The surface that this nanobody covers on its target, a bacterial DUF2200 domain-containing protein, is mostly helical, with a few loop residues, and mixes hydrophobic side chains with charged ones. The interfaces described here are predicted, and every change in binding is computed from them rather than measured.

The target sequence is: MHRLFTMSFATIYPLYVQKVERKGHTREELNEVLEWLTGFDEAALERHIAAGTTVQELFEDAQLNPNASLITGVICGIRVEEIEDPLMQKIRYMDKLVDELARGKKMTSILRAA

The starting binder is: QLQLVETGGGLVKPGGSLRLSCVVSGFDFDANVMAWVRQAPGKELEWVSSIIILLNVTYYEDSVKGRFTISTDNAKNTLYLQMSSLKPEDTAVYYCARHPDVWEVFTPGPHHWGQGTQVTVSS

Residues are numbered sequentially along each chain, not by an antibody scheme. Every mutation is made in the binder, on the running best, which at first is the starting design.

True or false: with F106→G, the binder is predicted to bind less well than the running best? True, far less well. In CDR3, F106 lies against the target's R3, L4 and M7. Glycine leaves no side chain to cover them and loosens the backbone, which probably explains why the design has no reliable bound pose.

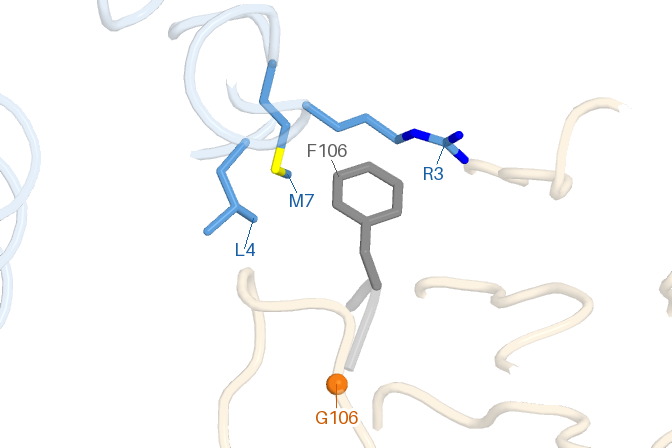
F106→G, laid onto the earlier pose, with the old side chain in gray, the new residue in orange and target R3, L4 and M7 in blue. In every panel, a dashed line is a polar contact in that particular model; some don't hold up in repeat predictions, and the text doesn't count them.

Would you expect D101→L to destabilise the binder–target complex? Yes, it is predicted to be less stable. D101 in CDR3 touches target C76 and forms a salt bridge with R92, though it also sits near the like charge of target D95. Leucine removes both attraction and repulsion while adding bulk, and the binder's placement becomes uncertain.

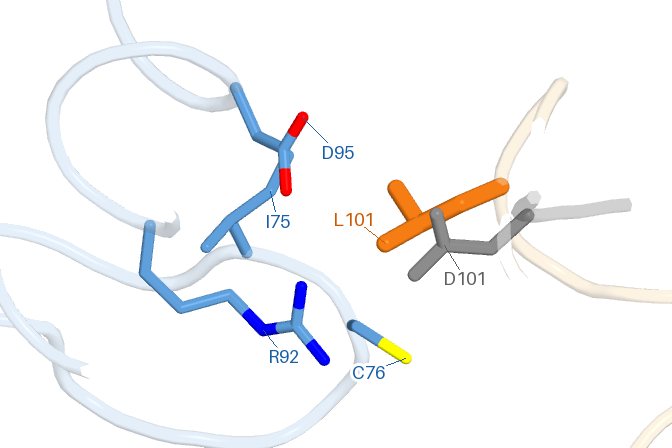
D101→L beside target I75, C76, R92 and D95.

Does the design with D28→W and Y59→M bind less or more avidly than the running best? Far less avidly, by prediction. D28 in CDR1 pairs with target R22, a salt bridge tryptophan cannot make, while Y59 in CDR2 only grazes target M7 and T11. No dependable pose emerges. The lost charge pair is a plausible cause, but either mutation could contribute.

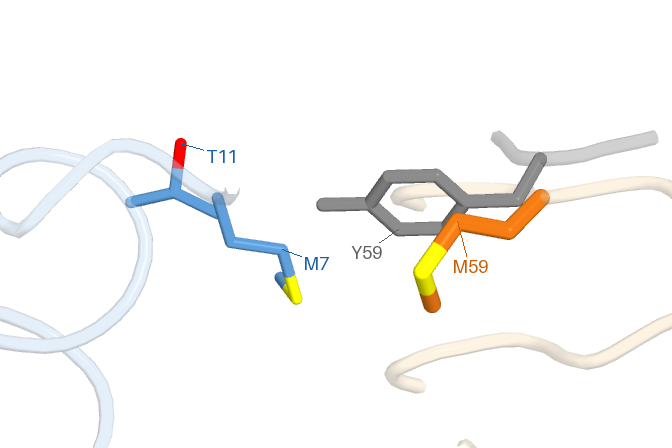
Y59→M near target M7 and T11.

In what direction, if any, would V105→F move predicted binding? Sharply downward. V105 in CDR3 rests on target M7, and with phenylalanine the binder cannot be placed with confidence. Both side chains are hydrophobic, so the likely trouble is a ring too large for the space.

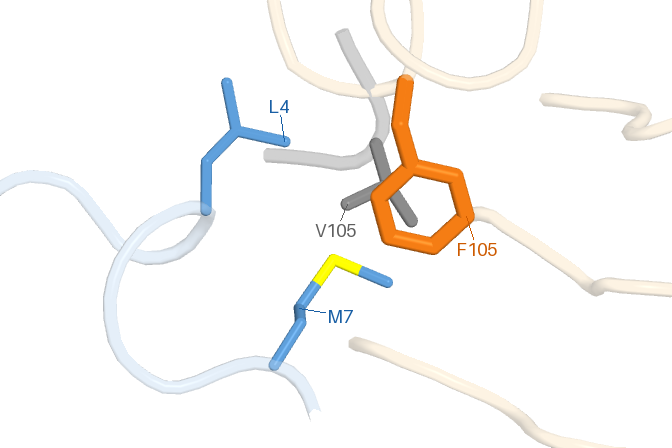
V105→F beside target L4 and M7.

True or false: D28→L with V105→Y weakens modelled binding? True, and greatly. Leucine cannot keep the salt bridge to target R22, and tyrosine again puts a ring where valine meets target M7. The pose is unresolved and the blame cannot be divided, though both changes resemble earlier losses.

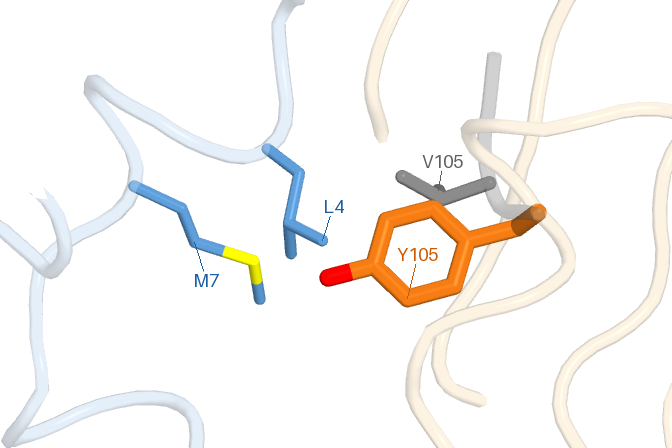
V105→Y beside target L4 and M7.

Would you expect V102→L to destabilise the complex? Yes, computed stability falls. V102 in CDR3 nestles against I12 and L15 on a target helix, whereas the leucine design has no trustworthy pose. Leucine is longer and branches farther from the backbone, suggesting that shape matters here as well as hydrophobicity.

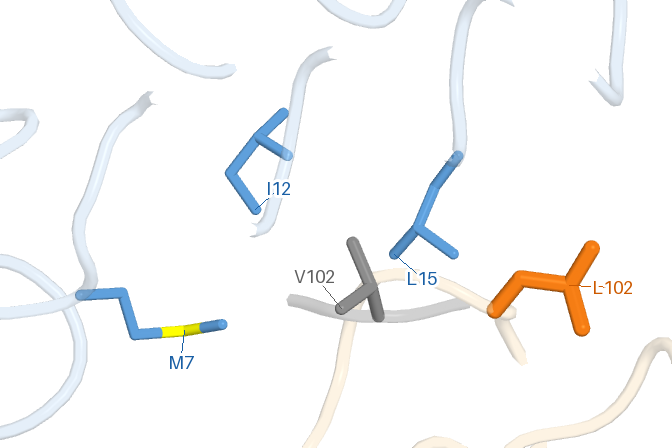
V102→L, laid onto the earlier pose, with target M7, I12 and L15.

Can you tell whether the L54→H design binds less or more avidly? Much less avidly, according to the prediction. L54 in CDR2 leans on target L15 and Q18. Flat, more polar histidine may be a poor partner for the target's leucine, though the new pose is too uncertain to show this.

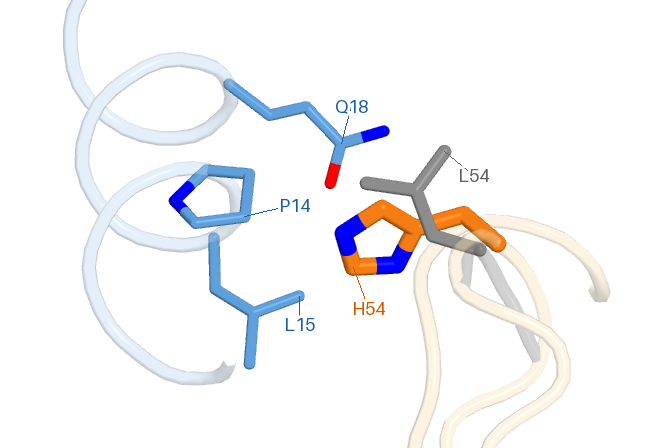
L54→H, laid onto the earlier pose, with target P14, L15 and Q18.

Which way, if any, would A31→L with W103→Y move computed binding? Far downward. A31 in CDR1 just brushes target Q18 and R22. W103 in CDR3 sits among target L4, I12, V55, I91, R92, M94 and D95, and hydrogen-bonds to D95. No clear pose remains. Tyrosine may underfill this largely hydrophobic pocket, or leucine may crowd its neighbours, or both.

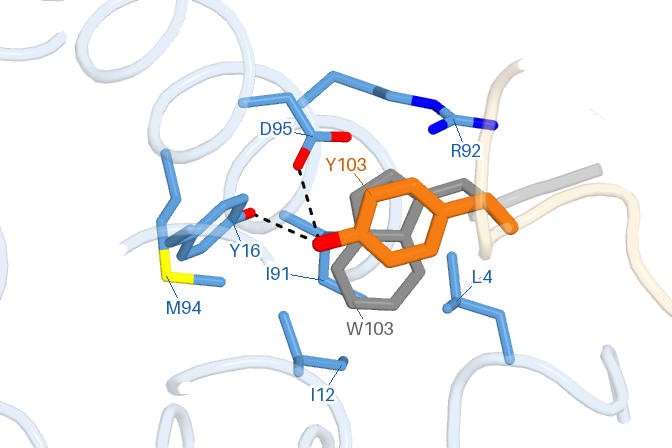
W103→Y among target L4, I12, Y16, I91, R92, M94 and D95.

True or false: with D101→S, the binder no longer binds as well as the running best? False; it is predicted to bind far better. Serine gives up the salt bridge to target R92 and only skims C76, R92 and D95. Elsewhere, binder A31 settles against target R22 and binder P100 against target C76, while W103 loses its hydrogen bond to target D95. Leucine also removes the charge yet fares worse, so the gain probably comes from relieving repulsion with a side chain that is small and polar. This design becomes the running best.

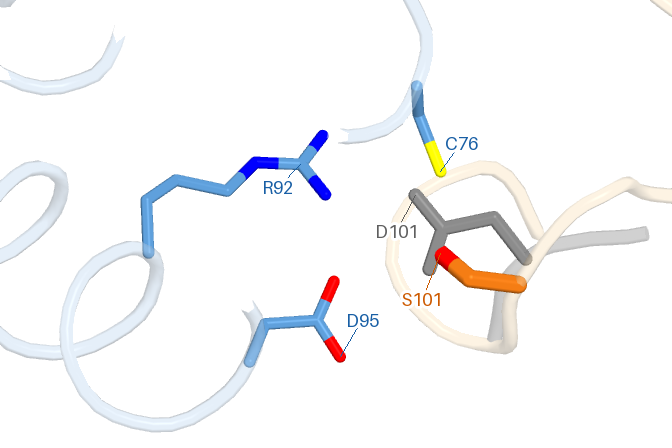
D101→S beside target C76, R92 and D95.

Would you expect F106→K to destabilise the complex? Yes, severely in the prediction, leaving no reliable pose. In the running best, F106 covers target R3 and L4. Lysine replaces a broad nonpolar face with a flexible chain whose positive charge may be repelled by R3.

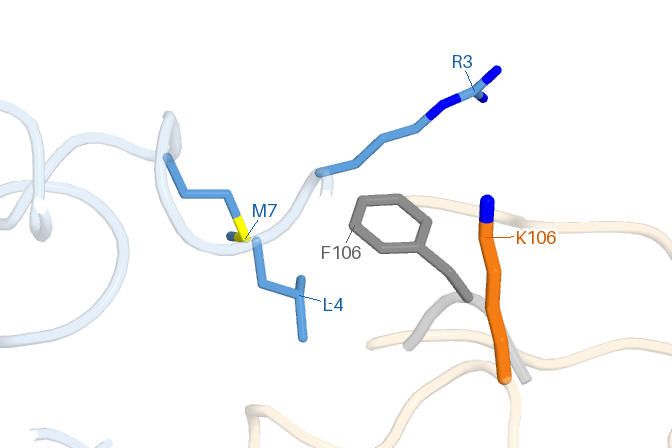
F106→K beside target R3, L4 and M7.

Does the E104→Y design bind less or more avidly than the running best? About equally avidly, as modelled. E104 in CDR3 touches target C76 and forms a salt bridge with R92. Tyrosine lies against both and hydrogen-bonds to the backbone of C76, apparently compensating for the lost charge pair. The mutation is not kept.

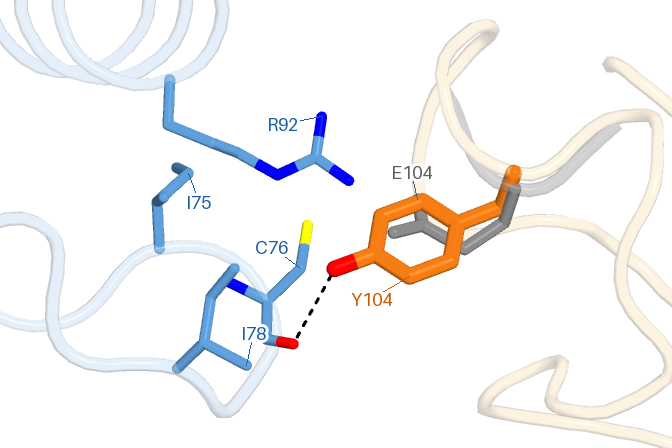
E104→Y with target I75, C76, I78 and R92.

In what direction, if any, would F27→Y move predicted binding? Neither; it stays about where it is. This CDR1 position makes no lasting contact with the target before or after, so the added hydroxyl seems to have nothing there to engage. F27 stays.

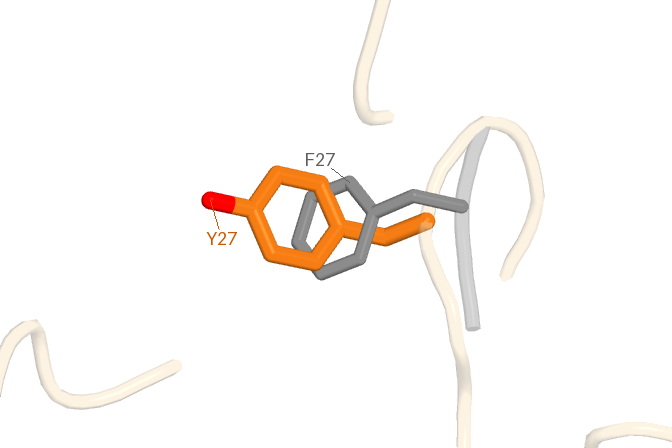
F27→Y, with the old binder laid onto the new pose and no target residue close enough to draw.

True or false: A31→S with N32→A weakens predicted binding? False; it improves. In CDR1, A31 rests on target R22, whereas serine only grazes Q18 and R22. Position 32 has no steady contact with the target in either form. The contacts do not explain the gain, and neither mutation can be credited alone. Both are carried forward.

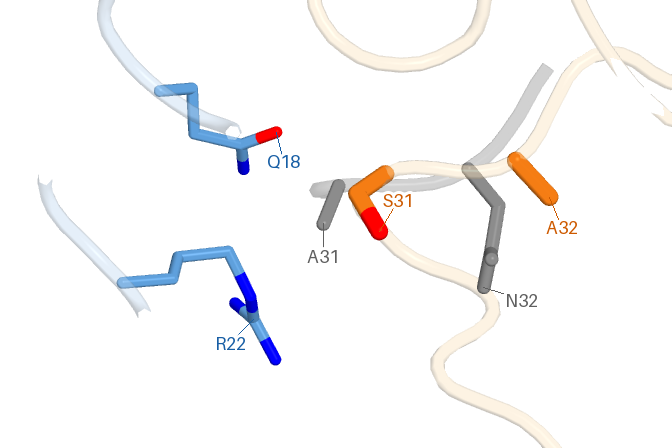
A31→S and N32→A with target Q18 and R22.

Would you expect W103→I with E104→D to destabilise the complex? Yes, modelled stability drops. Isoleucine still reaches target L4, I91, R92 and D95, but loses I12, V55 and M94, along with the hydrogen bond that tryptophan now makes to target Y16. Binder D104 keeps the salt bridge to R92 and touches target C76, and binder S101 gains a hydrogen bond to D95. The emptier pocket is the likelier cause, though the pair does not isolate it.

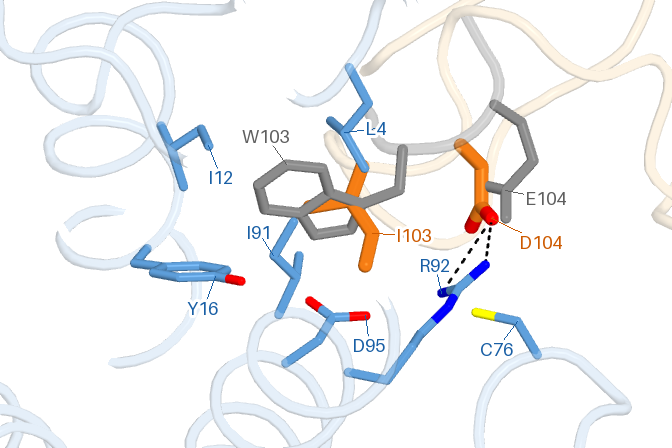
W103→I and E104→D among target L4, I12, Y16, C76, I91, R92 and D95.

Would the design with S31→K and E104→A bind less or more avidly? Far less avidly, the computation says. Lysine reaches target Q18, but alanine abandons the salt bridge to target R92, and binder D28 loses its close packing with target R22. Both mutations make the binder more positive near these arginines, so both may be unfavourable.

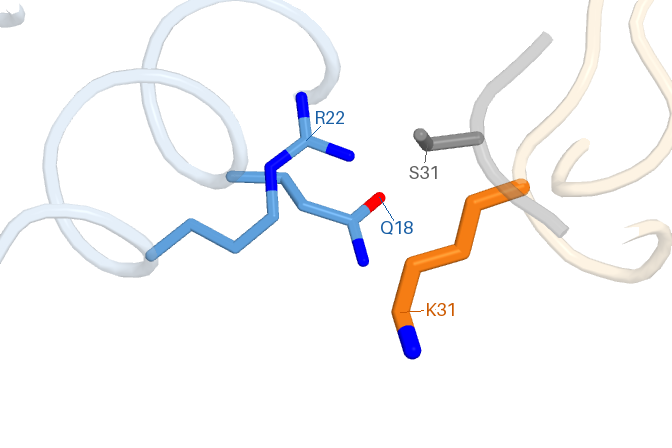
S31→K beside target Q18 and R22.

Which way, if any, would V57→I with T107→S move predicted binding? Upward. V57 in CDR2 has no steady contact with the target, and the longer isoleucine just reaches target T11. Position 107 in CDR3 makes no lasting contact either way. So light a touch hardly explains the gain, which belongs to the pair. Both mutations join the running best.

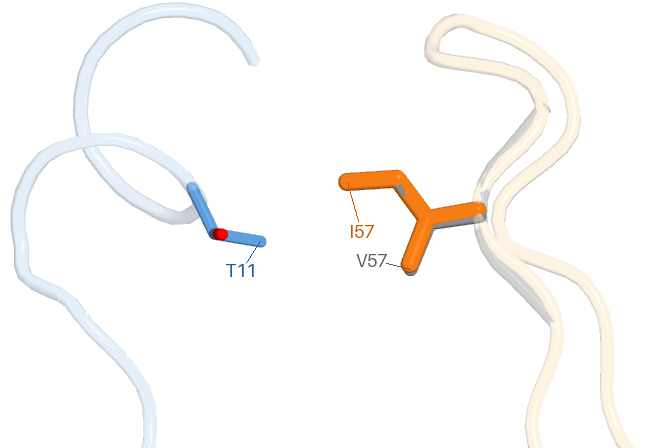
V57→I near target T11.

True or false: S101→K with F106→W is predicted to bind less well than the running best? True, by a wide margin, and no dependable pose is found. Lysine brings length and positive charge where serine lightly meets target C76, R92 and D95. Tryptophan may be too large for the place phenylalanine fills against target R3, L4 and M7. Either could be responsible.

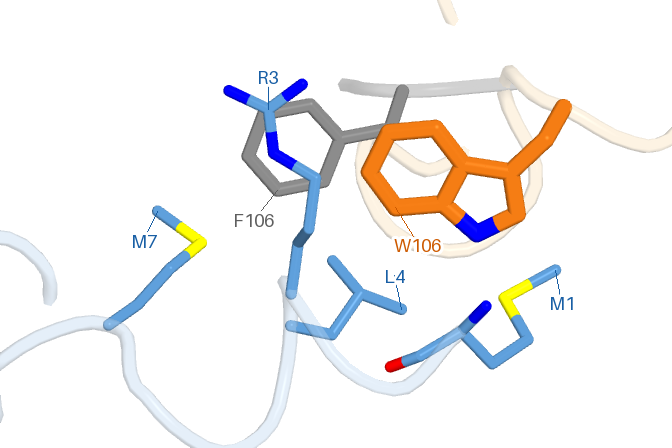
F106→W, laid onto the earlier pose, with target M1, R3, L4 and M7.

Would you expect L54→T with F106→Y to destabilise the complex? Yes, it is predicted to be less stable. The shorter threonine only brushes target L15 and Q18, where leucine sits snugly. Tyrosine keeps target R3 and L4 but loses M7, and binder D28 loses its packing against target R22. Both mutations add polarity and thin the hydrophobic contact, so they may share the cost.

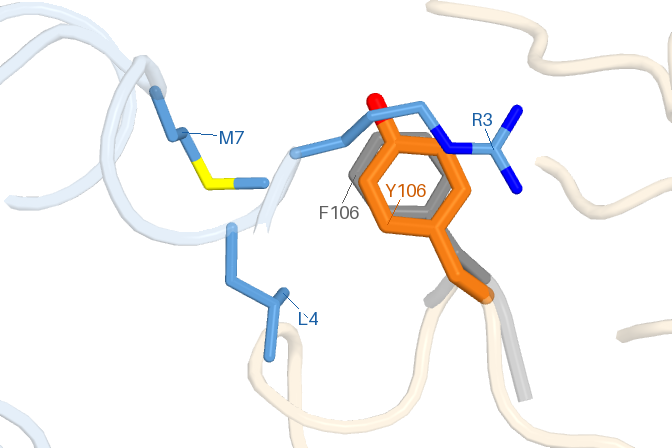
F106→Y beside target R3, L4 and M7.

Does the S101→L design bind less or more avidly than the running best? Far less avidly, by prediction. Serine's light touch gives way to leucine pressed against target I75, C76, R92 and D95. Binder V102 gains target Y16 and K19 but loses I12, W103 gains target L4 but loses M94, and binder L55 loses target P14. Bulk here seems to shift the neighbours out of their preferred fit, so added contacts need not mean a better design.

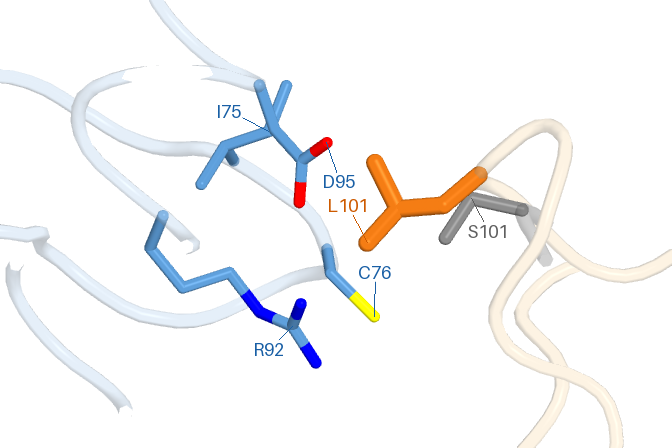
S101→L beside target I75, C76, R92 and D95.

The best design overall carries A31→S, N32→A, V57→I, D101→S and T107→S. It is predicted to bind far better than the start, with a confidently modelled interface.

Its sequence is: QLQLVETGGGLVKPGGSLRLSCVVSGFDFDSAVMAWVRQAPGKELEWVSSIIILLNITYYEDSVKGRFTISTDNAKNTLYLQMSSLKPEDTAVYYCARHPSVWEVFSPGPHHWGQGTQVTVSS

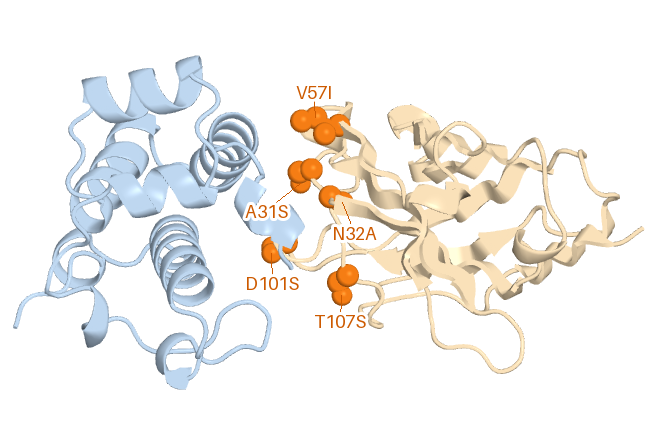
The whole final complex, with the target pale blue, the binder pale orange and the side chains that differ from the start as orange spheres.

The predictions favour a closely fitted hydrophobic core supplied mainly by CDR3. Tryptophan at binder position 103 fills the pocket formed by target I12, V55, I91, R92, M94 and D95, and hydrogen-bonds to target Y16. Phenylalanine at 106 covers target R3, L4 and M7. Compact valines suit 102, against target I12 and L15, and 105, against target M7. From CDR2, the aliphatic I52, L54 and L55 gather around target L15.

Around that core, the predictions favour acids at binder positions 28 and 104, facing target R22 and R92 respectively, although tyrosine does about as well at 104. The clearest single gain comes from small, neutral serine at 101, near target D95. Binder S31 with A32, and I57 with S107, help as pairs for reasons the contacts leave unclear.

The choices to avoid in the binder are negative charge or bulk at 101, larger side chains at 102 and 105, histidine at 54, and loss of the ring at 106. On the weaker evidence of paired mutations, the predictions also discourage shrinking W103, exchanging F106 for another aromatic, and making the binder more positive opposite the target's arginines.